A binder for this site on deoxyribose-phosphate aldolase from Agaricales has to solve two chemical problems at once. It must cover a helical patch of aliphatic and aromatic side chains, and it must accommodate the acidic and basic groups around them, which are costly to remove from water without a partner.

Target sequence: MIKLKLGRVISDNTKPLTALSLLSGPDQQVAQAIDHTLLAPDATPDQIEAVCDEALKHGFKAVCVHGWHIPRVAKRLKGSKTVPCAVIGFPQGAGKSSAKAFEAAEAVRDGAAEVDMVINLGALKAGDFATVYNDIAAVVKAAAPADVKVILETVFLSDAQKVAGAYIAAEAGAAWVKTCTGFAGGGASAADVRLMWKTVRDRGVQVKASAGIRTFEKCKEMFDAGAGRIGT

Starting minibinder, 76 residues: VREFRDDSEEGLRRYAREIRRELERLVEELGDFDAAEEFLFEMFREVIRLIQRNGLTERLRRLYEFLLEEYRRYFQ

Structure prediction before any mutation:
Amino acid sequence: MIKLKLGRVISDNTKPLTALSLLSGPDQQVAQAIDHTLLAPDATPDQIEAVCDEALKHGFKAVCVHGWHIPRVAKRLKGSKTVPCAVIGFPQGAGKSSAKAFEAAEAVRDGAAEVDMVINLGALKAGDFATVYNDIAAVVKAAAPADVKVILETVFLSDAQKVAGAYIAAEAGAAWVKTCTGFAGGGASAADVRLMWKTVRDRGVQVKASAGIRTFEKCKEMFDAGAGRIGT
Amino acid sequence: VREFRDDSEEGLRRYAREIRRELERLVEELGDFDAAEEFLFEMFREVIRLIQRNGLTERLRRLYEFLLEEYRRYFQ
């Protein structure tokens, strides 16, 4: 945590990061927090290459794709500051933990620096928190040293379940908690981002806001609520 | 506040009263909303750990919902 030596770090009593505090200028500040995303099931290699080219041109933080595309993305991004990110168990989250762990390990072997897994929603809604924890922990172990983001799919959750999901993700070793897949009909809300941030800030875990964020004003709203990353 | 034991209705009610009293002290007597919010999130974390270890019992479910109600009362 960069601020620990000189003052407060994000996990203690620090304020949420804003787009202006991340970069040297408004457009560059936003770009460095963007995960550029193509998750259409019919995405072609040419479309994936175009997403990589856009990410390199604009200095985006990551390119987020399904695992089959990761070798291509890793090759295209090699030598740049933009990192490959793979989704895991996406978008349903209902697969077995061993399958998610294998998928994550494979993506990391292929060059993913980050993985975005979907939480086991059925277990979370049932209050089977041990299963939720073990599922995330298995992916964290399998993906190491790559960072794991856990998608809560907030559209399906009560506030209590958002808090539980975010907390358990932090306890299991996730580096990020993320709002939505974008595939369930909902989008990010500032209220959800703020609730998630308050839940995990004491552990230095950050929040990614995703789905329905298409303007600078919406991005700023998410950063002000505590997001450190945006998925578009 | 001491660790909750899921062994009686009276234990549950006592624990909930202790939490509410501490929130009232932090908010109404001291005006320290940041400390009250952090206390409440510590209580969330403790109850989540209990559910994780012991499974979701009816008393733990009600305690968790009580914490959410207290959160909404002061912070939403």

All structures and binding changes here are computational predictions, not measurements. At the start, binder helix 2 stretches across the target from K198 to F129, while helix 3 lies against the target's D159, A160 and L195. Each design mutates the running best, initially this starting binder.

The F41Y variant is predicted to engage the target far less strongly than the running best. On helix 2, F41 rests against the target's V163, K198 and T199, whereas the tyrosine variant cannot be placed reliably. The added hydroxyl may lack room or a hydrogen-bond partner. F41 stays.

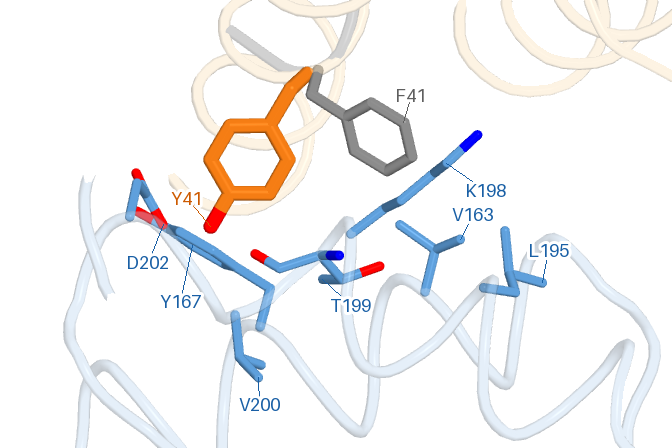
F41Y laid onto the earlier pose, with the old side chain gray, the new one orange and target residues, including V163, K198 and T199, blue. The close-ups each come from a single predicted structure, whose polar contacts are dashed; the text goes by what most predictions agree on, which may be fewer bonds.

Bottom line on E37Q: much poorer predicted binding. E37, on helix 2, lies along the target's K198 and forms a salt bridge with it. Glutamine has a similar shape but no charge, which suggests that the ion pair matters, although there is no trustworthy pose to inspect. E37 is retained.

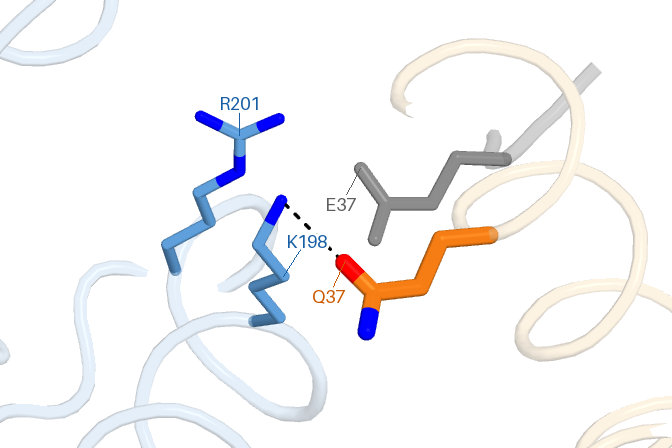
E37Q beside target K198 and R201.

Predicted binding under Q76E is preserved. The binder's terminal glutamine only grazes the target's D159; the glutamate makes no lasting contact, and the pose shifts. This loose end seems to contribute little, and the mutation is dropped.

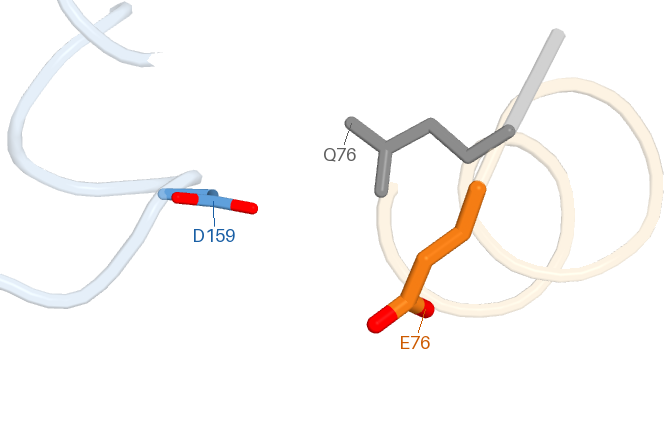
Q76E with target D159.

The F41Y+I48A form is predicted to perform far worse than the running best, and is discarded. I48, on helix 2, nestles among the target's F129, A164, Y167 and I168, where alanine would probably leave a cavity. No reliable pose emerges, but F41Y alone already has that effect, so the cost of I48A is unknown.

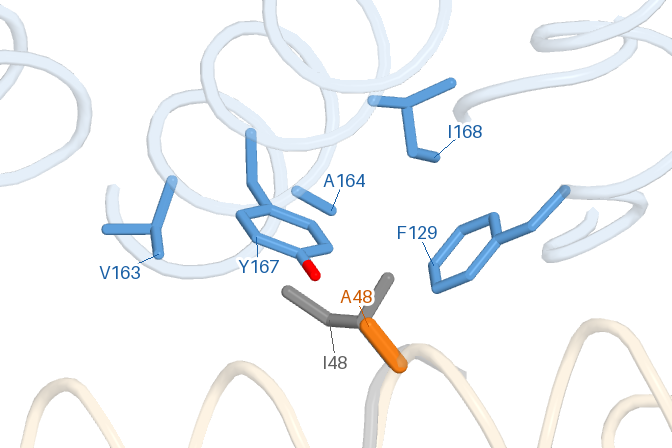
I48A laid onto the earlier pose, among target F129, V163, A164, Y167 and I168.

Here's the takeaway for L68M: predicted binding improves greatly. On helix 3, leucine touches the target's A160, while methionine reaches D159 as well. A longer, unbranched side chain plausibly follows this surface more closely. This design becomes the running best.

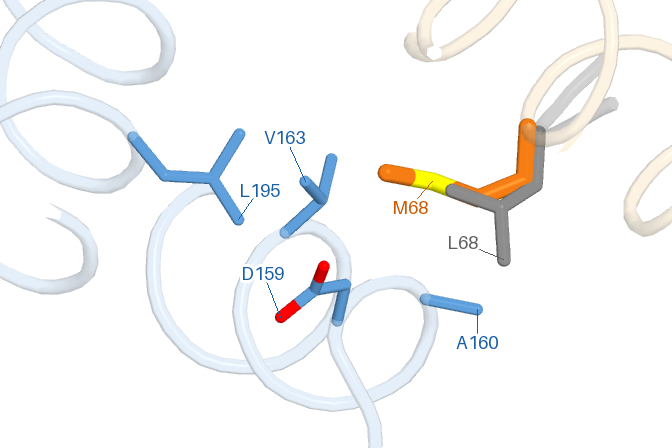
L68M near target D159, A160, V163 and L195.

In a word, the prediction for F44M is better. Both side chains pack from helix 2 against the target's V163, but elsewhere the binder's R45 gains hydrogen bonds to the backbone of target K198 and T199. Flexible methionine may let the helix settle, outweighing a new like-charge approach between binder E42 and target D202. F44M is carried forward.

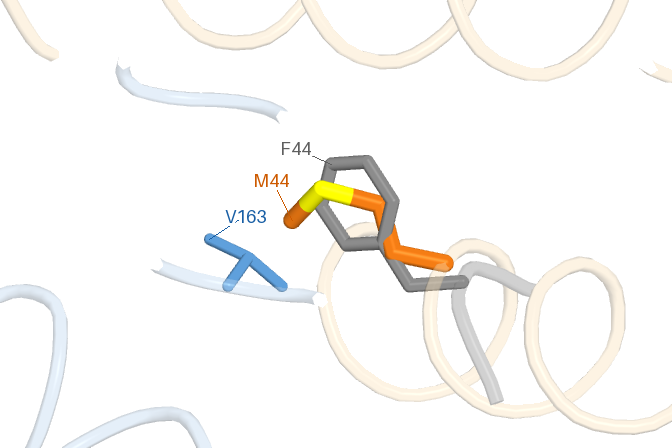
F44M against target V163.

The R45Q variant is expected to engage the target about as strongly as the running best. Glutamine, on helix 2, still leans on the target's Y167, but trades the backbone hydrogen bonds and a salt bridge with target D202 for a hydrogen bond to R203. Binder E38 loses a bridge it has by now formed with target R201, and F41 replaces M44 against target V163. The new contacts may offset the losses. R45 stays.

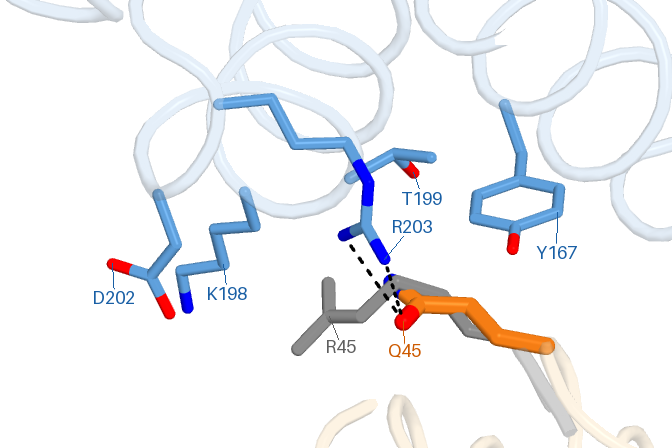
R45Q with target Y167, K198, T199, D202 and R203.

Bottom line on Y64F: predicted binding essentially unaffected. The helix 3 tyrosine hydrogen-bonds to the backbone of target A160 and A164, whereas phenylalanine simply packs against both residues. Those bonds may only repay the cost of taking the hydroxyl out of water. Y64 is retained.

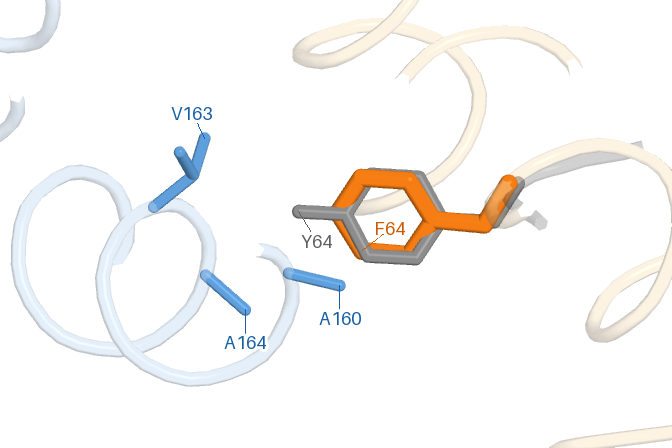
Y64F beside target A160, V163 and A164.

Modelled binding under E38D is preserved. On helix 2, glutamate pairs with the target's R201, and the shorter aspartate pairs with K198 too. Water and salt screen exposed charges, which could explain why the added bridge brings no clear gain. The running best is unchanged.

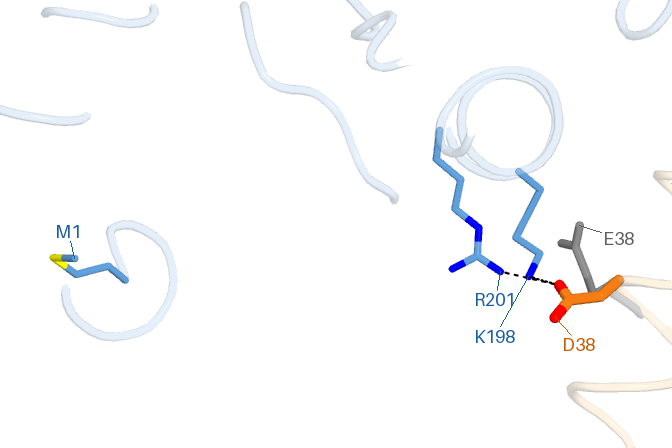
E38D with target M1, K198 and R201.

The A35E form is predicted to perform on a par with the running best. Neither side chain at this helix 2 position keeps in touch with the target, so the new charge apparently has nothing to act on. It is not adopted.

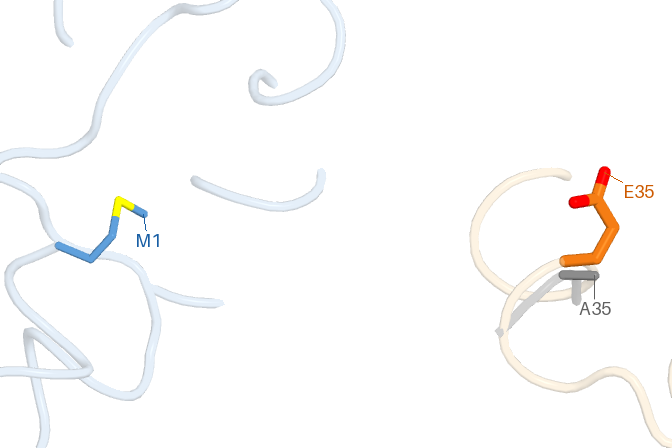
A35E with target M1.

Here's the takeaway for E37D+F41L: computed binding deteriorates sharply. On helix 2, aspartate keeps the packing and salt bridge with target K198. F41 at this stage spans the target's L195, K198 and T199, but leucine reaches only K198. The binder shifts, and its Y64 loses the hydrogen bond to target A164. Loss of the broad ring is a plausible cause, though the shorter acid could also pull the helix out of place. Neither mutation is kept.

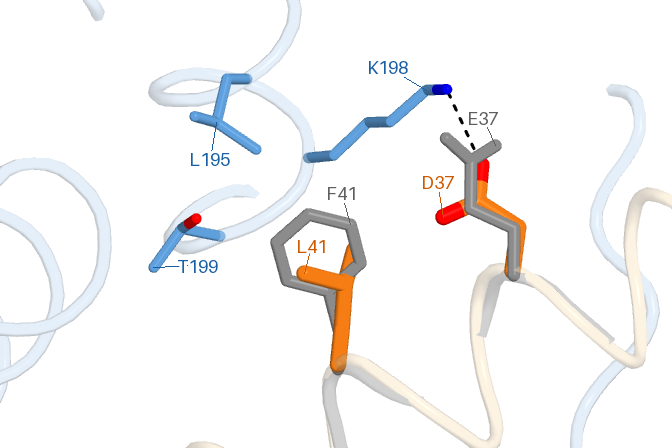
E37D+F41L near target L195, K198 and T199, with the old binder laid onto the new pose.

Summed up in a word, the prediction for E46R+Q52R is better. Both lie on helix 2, where position 46 has no persistent target contact before or after. R52 keeps glutamine's packing on target F129 and Y133, adds A130 and forms a salt bridge with E171, which binder R49 now also touches. Arginine's long stem and charged tip seem suited to aromatics bordered by an acid, but neither mutation is tested alone. Both enter the running best.

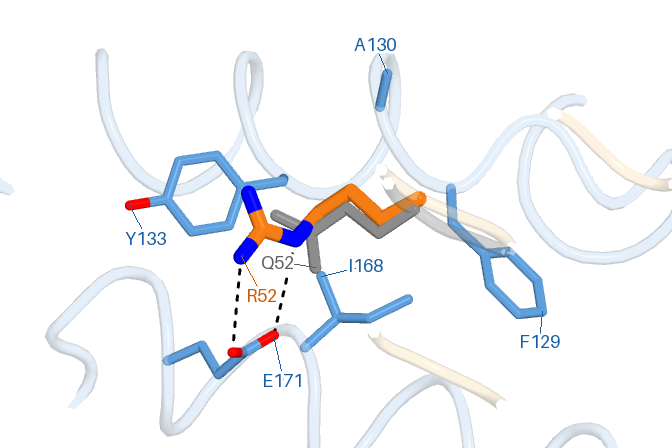
Q52R among target F129, A130, Y133, I168 and E171.

The M68F variant is predicted to engage the target about as strongly as the running best. The ring keeps helix 3 in contact with target D159 and A160 and extends to V163. There appears to be room for extra bulk but little reward for it, so M68 stays.

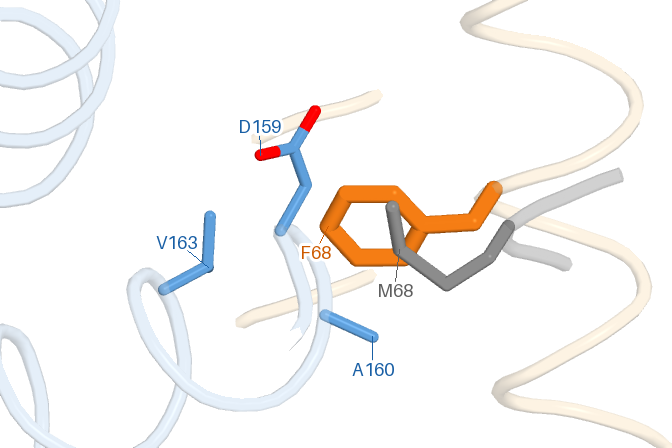
M68F against target D159, A160 and V163.

Bottom line on Y71A: poorer predicted binding. The tyrosine reaches from helix 3 to the target's L195, and alanine loses that contact. Covering this hydrophobic side chain probably helps hold the helix down. Y71 is retained.

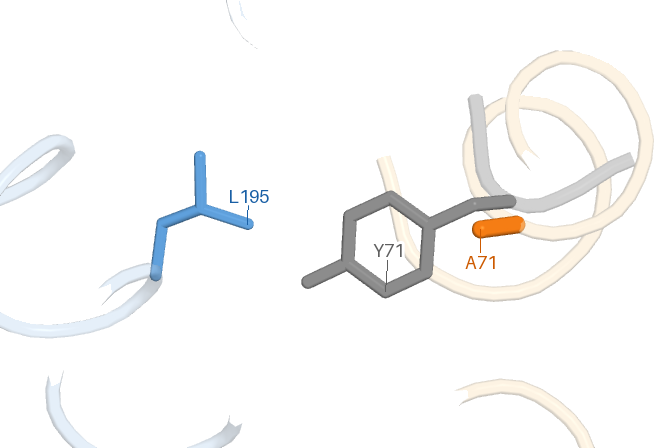
Y71A with target L195.

Computed binding under R45K+M68L is preserved. On helix 2, lysine keeps the contact with target Y167, the bridge to D202 and the hydrogen bond to T199, against which it now also packs. The bond to target K198 goes, and binder M44 leaves target V163.

Restoring leucine on helix 3 might be expected to erase the large earlier gain, yet here it touches both target D159 and A160, as methionine and phenylalanine do. Making that contact may matter more than which residue makes it, although lysine could be masking a loss. The running best stands.

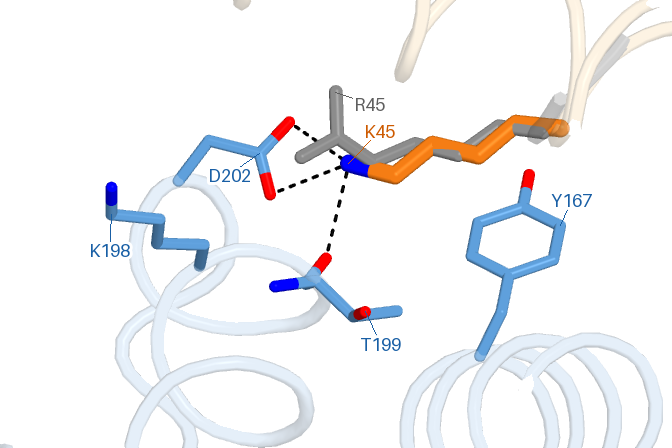
R45K with target Y167, K198, T199 and D202.

In a word, the prediction for E38S is neutral. Serine gives up this helix 2 position's salt bridge with target R201. The binder's R45 also loses its hydrogen bonds to the target backbone, and F41 takes over from M44 on target V163. These polar contacts appear dispensable, which cautions against crediting the R45 bonds for the earlier F44M gain. E38S is not kept.

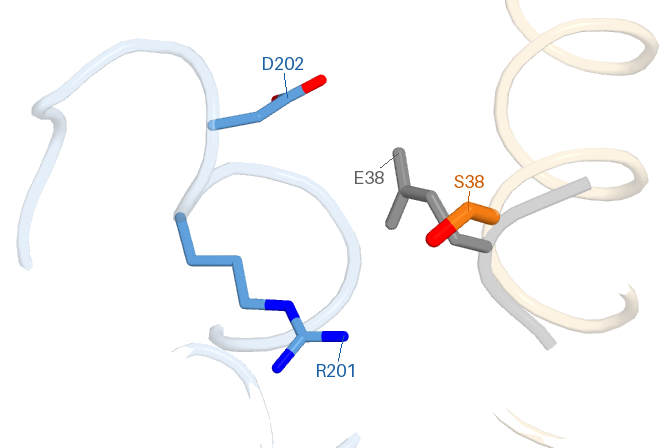
E38S near target R201 and D202.

The best design overall carries F44M+E46R+Q52R+M68 in place of the starting leucine, that is, the mutations F44M+E46R+Q52R+L68M. It is predicted to bind far better than the start, and its interface is modelled with confidence.

Final sequence: VREFRDDSEEGLRRYAREIRRELERLVEELGDFDAAEEFLFEMMRRVIRLIRRNGLTERLRRLYEFLMEEYRRYFQ

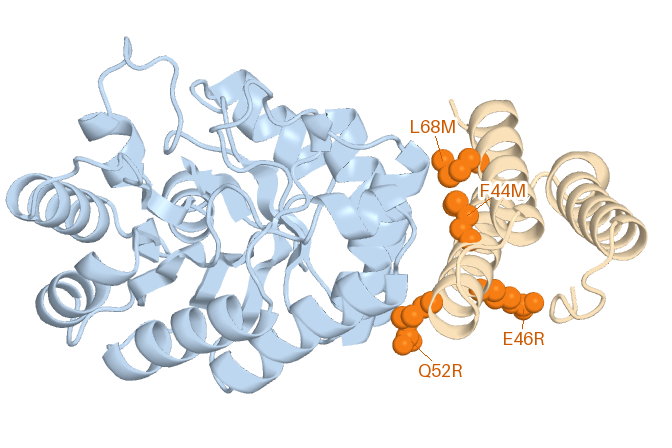
The whole final complex, with the target pale blue, the binder pale orange and side chains that differ from the start as orange spheres.

For this target, the predictions favor a hydrophobic binder face with complementary charges at its ends. At one end, they favor the acid E37 against target K198, with F41 and Y71 covering the region around target L195. At the other, they favor R52 reaching past target F129 and Y133 to E171, with the caveat that it arrives together with R46. Between them, binder I48 fills the hydrophobic center in the modelled complex, flexible methionine is preferred to phenylalanine at 44, and position 68 suits a nonpolar side chain that meets both target D159 and A160.

The predictions allow latitude at binder positions 35, 38, 45, 64 and 76, where the tested changes in charge or hydrogen bonding make little difference. They disfavor neutralizing E37, adding a hydroxyl to F41, shrinking positions 37 and 41 together, and removing the ring of Y71.